Q: How can a binder cover a site where oily side chains lie among charged ones, when burying a charge without a partner is costly? The target is a (p)ppGpp hydrolase from Orientia, possibly a single domain of it, and the binder is a nanobody.

Target sequence: MIDFYSESLINKLFRTNIRFNTKIDLDKAEKAILYAKKYHGQQKRDTGELYYTHPLEVAHMVSDYSFETDTIITAILHDTLEDTKLTKERIRYEFGGNIAEQVSDLTRVRDNKKISAMEMIQILRSQNKTELLLIKLL

Starting binder: EVQLVESGGGVVQPGGSLRLSCAASGFTVSSYLMAWYRQAAGIERELIASIFSGGLTYYVDSVKGRFTISRDNSENTMYLQMNSLRAEDTGLYYCARLNAIGVVALYWGQGTLVTVSS

This is the structural model for those sequences.
């Protein structure tokens, strides 16, 4: 069975580099996709499909607004610290410190999700984390 | 030193099949983004298929569903299975190792000729 979500995302990023001469690191993106699939495993969305499809859809949308490797990888991995056994230390080792901090930052904001959506937006804006705000809104 | 050697080209009728091989030395095929390009007479080389180190693939629309890129790690060889060949598939086929940042071919083979004619 073809994995539509993984193929759709990596193909879009590949085409983006070709069409716009951008420098998205496609090896890192593929690795992140495979990690999200592996660590979310058989987890399900409320709608019944495998959970890993959510962060890939988010990353697909984020890539319309950002060509930054770190932002795209962070979107792919953004729920892994909360919902899986993947650790910040492993993310740092495999993807680098910046991505590990960004995913961790999104997890801390998620831990505060009992606050209203408006309050969450205000927190992310006050921290000057525009790209993380985009990922969270999607 | 990095070397890529293509083989398997030939003459085939429309609708036929060919399997191209790209034997690599000096590096491990499965560790890199690898690609097939083709060049028709008077035209620049065009990327037609790629395989990522993790196994995901990319195809241009004109070959998707007809061509399959694959690799055999024990032989350090990449393949292109070409089915339902058409006259427009005629050309010189190159394998390449790409830089995945910017999608730039860094190493090329010498090419293998595929002719689709009735």
């Amino acid at each position: 069975m073809i994995d539509f979500y993984s193929e759709s995302l990596i193909n879009k990023l590949f085409r983006t580099n070709i069409r716009f001469n951008t420098k998205i690191d496609l090896d890192k993106a593929e690795k992140a996709i495979l990690y999200a699939k592996k660590y979310h495993g058989q987890q399900k969305r409320d709608t019944g499909e495998l959970y890993y499809t959510h962060p890939l859809e988010v990353a697909h949308m984020v890539s319309d607004y950002s060509f930054e490797t770190d932002t795209i990888i962070t979107a792919i991995l953004h729920d892994t610290l909360e919902d899986t056994k993947l650790t910040k230390e492993r993310i740092r080792y495999e993807f680098g410190g910046n991505i590990a901090e960004q995913v961790s930052d999104l997890t801390r904001v998620r831990d505060n999700k009992k606050i209203s959506a408006m309050e969450m937006i205000q927190i992310l804006r006050s921290q000057n984390k525009t790209e993380l705000l985009l990922i969270k809104l999607l | 030193e990095v070397q890529l050697v293509e083989s398997g080209g030939g003459v085939v009728q429309p609708g036929g099949s060919l399997r191209l091989s790209c034997a690599a030395s000096g590096f491990t095929v499965s560790s890199y983004l690898m690609a097939w390009y083709r060049q028709a007479a008077g035209i620049e080389r065009e990327l037609i298929a790629s395989i990522f180190s993790g196994g995901l693939t990319y195809y241009v629309d004109s070959v998707k569903g007809r061509f399959t890129i694959s690799r055999d790690n024990s032989e350090n060889t990449m393949y292109l299975q070409m089915n339902s060949l058409r006259a427009e598939d005629t050309g010189l086929y190159y394998c390449a190792r790409l830089n995945a940042i910017g999608v730039v071919a860094l190493y090329w083979g010498q090419g293998t000729l595929v002719t689709v004619s009735s």

A: Initially, the binder's CDR2 loop lies against target I10, F14 and E30, while CDR3 reaches target N17, I18 and the stretch from K23 to D27. Numbering is sequential along each chain, without an antibody scheme. All structures and binding outcomes here are computed predictions, not measurements.

Q: True or false: the binder substitution Y58R would favor binding relative to the starting design, our reference.

A: False; it is predicted to disfavor binding greatly. Binder Y58, in CDR2, rests against target N11, F14 and R15, whereas the arginine variant has no reliable placement. Losing an aromatic ring beside F14 and bringing a positive charge near R15 could both hurt.

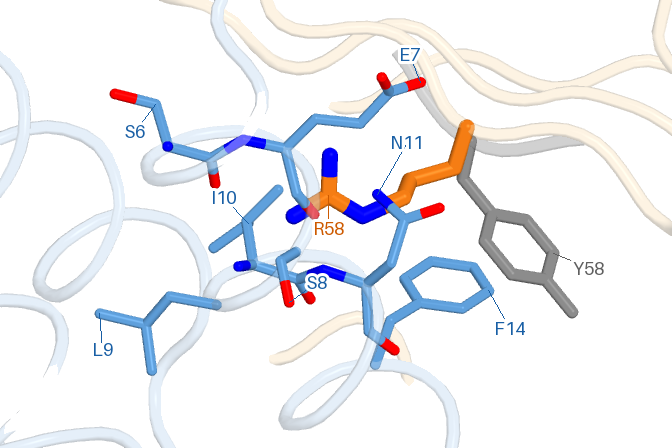
Y58R overlaid on the reference near target I10, N11 and F14, with the old side chain gray, the new one orange and target residues blue. In every panel, a dashed line is a polar contact in that particular model; the discussion ignores those that don't recur across predictions.

Q: Is the L56V variant predicted to bind more strongly?

A: No, it appears to bind far more weakly. Binder L56 touches target S6, I10 and E30, and its backbone hydrogen-bonds to E30. With valine, the modelled complex becomes uncertain. This shorter side chain, branched close to the backbone, may fall short of that surface or strain the loop.

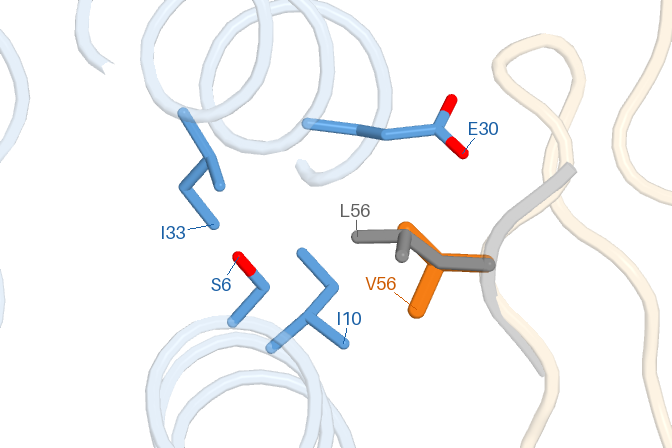
L56V overlaid on the reference beside target S6, I10, E30 and I33.

Q: What outcome is expected from L56F together with G102D?

A: Binding is likely improved, and this variant becomes the reference. Binder F56 keeps leucine's neighbors and adds target E7, although the backbones at binder positions 55 and 56 lose their hydrogen bonds to target E30, and binder F52 loses contact with it too. In CDR3, G102 only grazes the target, while D102 sits against target K23, plausibly helped by their opposite charges. This comparison cannot assign the gain to either substitution.

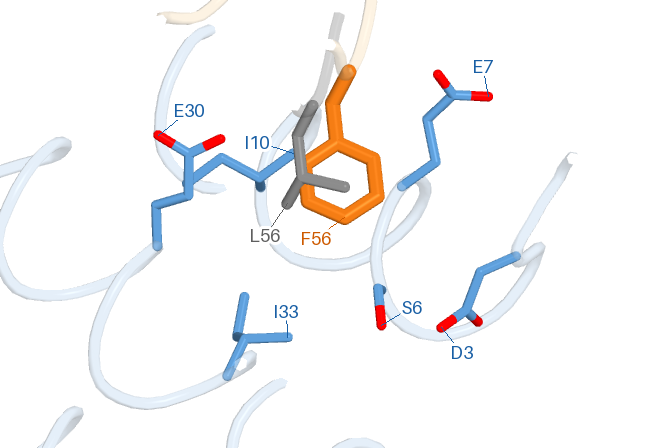
L56F with target S6, E7, I10 and E30.

Q: My budget only covers variants that improve binding. Does F52H with Y58Q qualify?

A: It doesn't; predicted binding drops sharply. Binder F52 covers the hydrophobic patch of target I10, F14 and L26, and binder Y58 also meets F14. The variant cannot be placed with confidence. Both replacements are more polar and probably cover the patch poorly, but their effects cannot be separated.

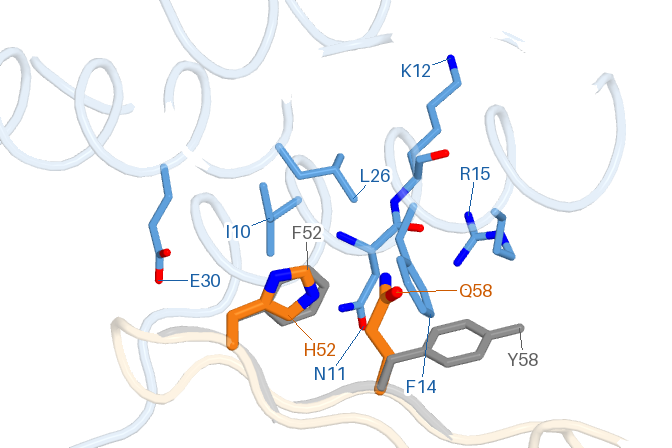
F52H and Y58Q overlaid on the reference near target I10, F14, R15 and L26.

Q: True or false: V103Y would favor binding.

A: False; the prediction is much worse. Binder V103, in CDR3, nestles against target F14, N17 and I18. No dependable arrangement emerges for tyrosine, whose ring may be too large for a space that suits valine.

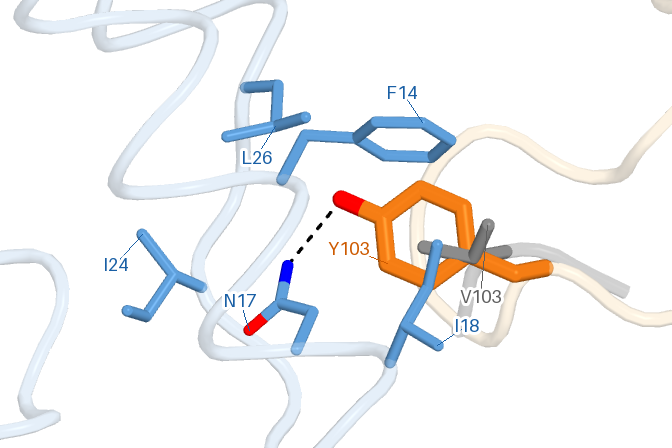
V103Y among target F14, N17 and I18.

Q: Is Y58W predicted to bind more strongly?

A: No, it appears weaker. Binder W58 touches the same target residues as tyrosine, N11, F14 and R15, so the contacts do not explain the loss. The setback is smaller than with arginine, suggesting that an aromatic ring preserves part of what tyrosine supplies.

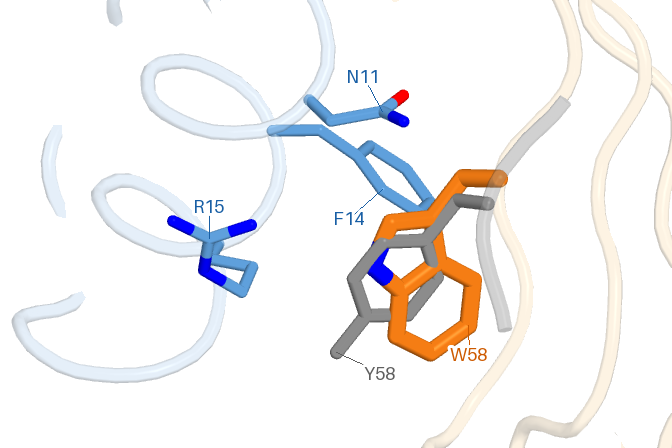
Y58W beside target N11, F14 and R15.

Q: Give me the expected outcome of A100M relative to the reference.

A: Binding is likely impaired severely. Binder A100 lies against target D27 and forms a backbone-to-backbone hydrogen bond with target L26. Methionine leaves the binding geometry unresolved. Such a close approach of the main chains may leave little room for a longer side chain.

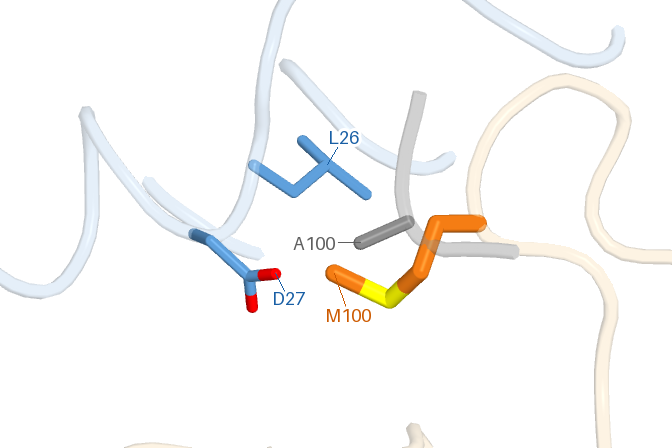
A100M next to target L26 and D27.

Q: Does I101S earn a place in my budget?

A: It doesn't; computed binding goes down. Binder I101 contacts target K23 and D25, with a backbone hydrogen bond to target N17. Serine retains only the D25 contact. A larger, branched side chain may help hold this part of CDR3 in position.

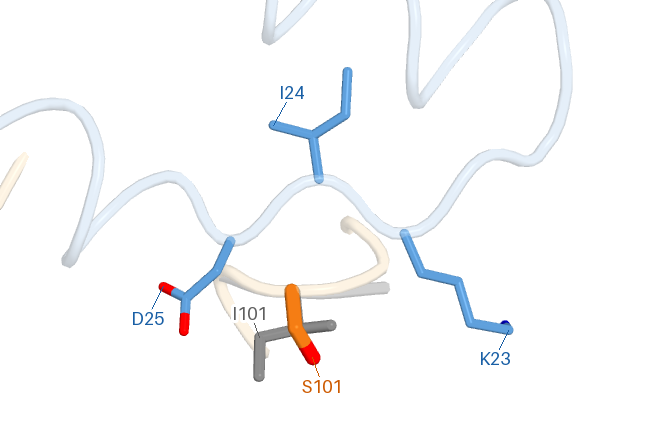
I101S alongside target K23, I24 and D25.

Q: True or false: S53Y combined with I101Q would favor binding.

A: False; the pair is predicted to weaken it greatly. In the reference, binder S53 hydrogen-bonds to target E30, and binder I101 lies along the target loop at K23 and D25. The variant has no trustworthy fit to compare. Tyrosine might crowd CDR2, or flexible glutamine might unsettle CDR3, and either could account for the loss.

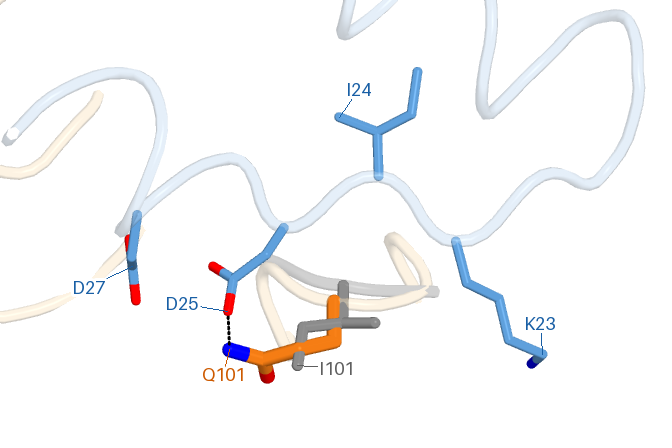
I101Q near target K23, D25 and D27.

Q: Is F52H with Y58E predicted to bind more strongly?

A: No, it appears far weaker. The binder's F52 and Y58 both lean on target F14, and without them the complex is again poorly defined. Glutamate could in principle pair with target R15, but there is no sign of a rescue. Since F52H comes with it, glutamate's own effect remains unknown.

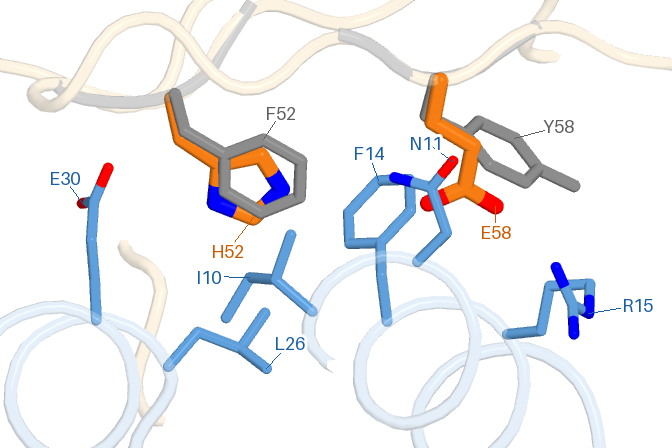
F52H and Y58E overlaid on the reference near target I10, N11, F14 and R15.

Q: What should I expect from A100W?

A: Binding is likely much impaired. Binder A100 fits closely against target L26 and D27, while the tryptophan variant finds no convincing position. Together with methionine, this suggests a size limit that applies to flexible and aromatic side chains alike.

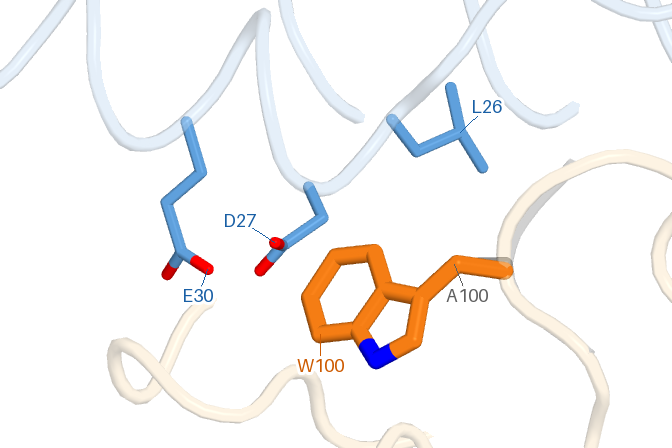
A100W with target L26, D27 and E30.

Q: If I pay only for improvements, does S53K qualify?

A: It qualifies; predicted binding goes up, and S53K joins L56F and G102D in the reference. Binder S53's hydrogen bond to target E30 disappears, and lysine only brushes target D27 and E30, so direct contacts do not explain the gain. Both target residues are acidic, however, and a nearby positive charge may attract them without close packing.

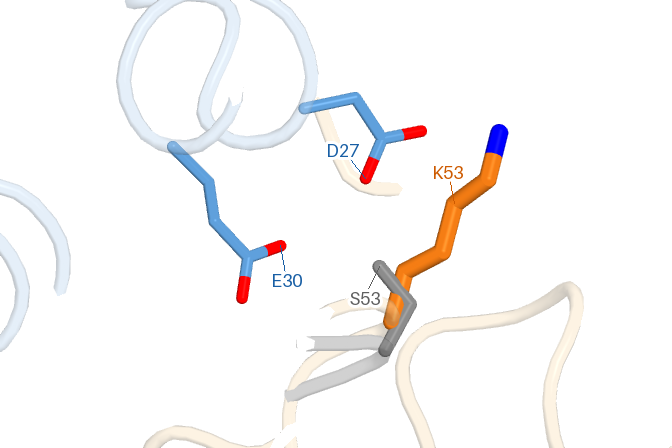
S53K near target D27 and E30.

Q: True or false: relative to this reference, I101T would favor binding.

A: False; modelled binding is about the same, so isoleucine stays. Binder T101 loses contact with target K23 but keeps the contact with target D25 and the backbone hydrogen bond to target N17. Threonine branches at the same carbon as isoleucine, unlike serine or glutamine, so that shape and the hydrogen bond may matter more than touching K23.

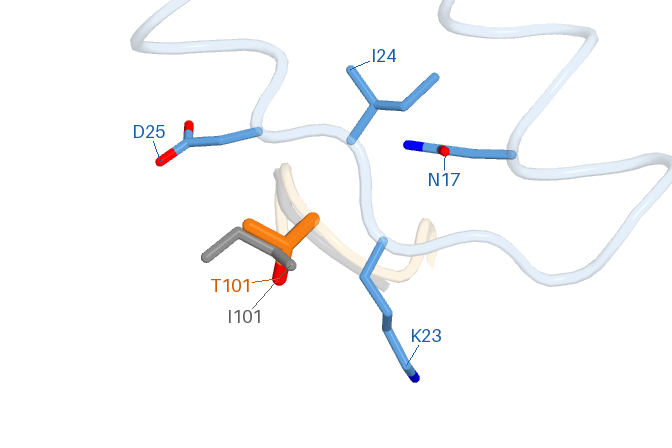
I101T beside target N17, K23 and D25.

Q: Is the F56L variant predicted to bind more strongly?

A: Yes, it appears stronger and becomes the reference. Restoring leucine gives up the contacts that binder F56 makes with target I2 and L34 in this background, but regains the backbone hydrogen bond to target E30. That glutamate also gains a hydrogen bond from the binder's K53 backbone and contact with binder F52, while the binder's T57 backbone loses its bond to target N11. Leucine may let CDR2 settle more closely around E30.

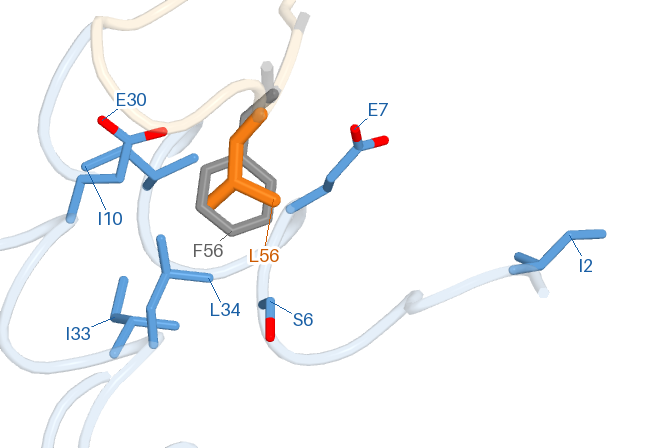
F56L among target I2, I10, E30 and L34.

Q: What is the expected outcome of V29L?

A: Binding is likely comparable, and the reference keeps valine. Binder position 29, in CDR1, makes no consistent target contact with either side chain. The backbone hydrogen bond from binder T57 to target N11 returns, without an evident benefit.

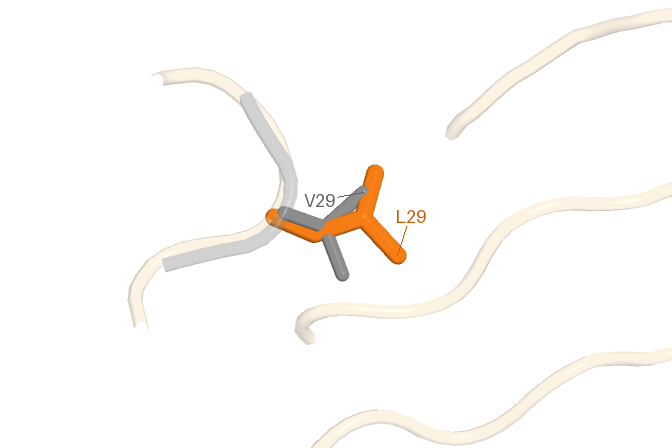
V29L, with no target residue close enough to be drawn.

Q: Which design ranks best overall?

A: It is the variant carrying S53K and G102D, with the original leucine at position 56. Its predicted binding is far better than the start's, and its interface is modelled with confidence.

Its sequence is: EVQLVESGGGVVQPGGSLRLSCAASGFTVSSYLMAWYRQAAGIERELIASIFKGGLTYYVDSVKGRFTISRDNSENTMYLQMNSLRAEDTGLYYCARLNAIDVVALYWGQGTLVTVSS

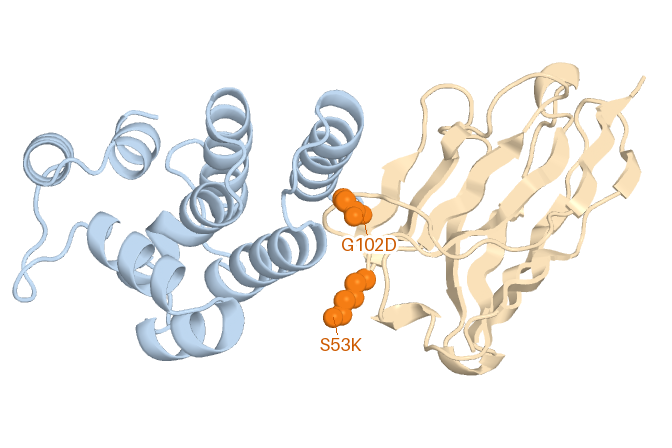
The whole complex, with the target pale blue, the binder pale orange and the S53K and G102D side chains as orange spheres.

Q: What does this target want from a binder?

A: The predictions favor nonpolar cover around target F14, with aromatic F52 and Y58 and compact V103 on the binder. At binder position 56 they favor leucine, which appears to let the CDR2 backbone hydrogen-bond around target E30. In CDR3 they favor a small A100 against the target backbone and a branched isoleucine or threonine at 101.

Complementary charges seem to suit the surrounding surface, with binder K53 near target D27 and E30, and binder D102 against target K23, although G102D is never assessed alone. On the binder, the predictions argue against bulk at 100 or 103, valine at 56, serine at 101, arginine or tryptophan at 58, and making 52 and 58 more polar together.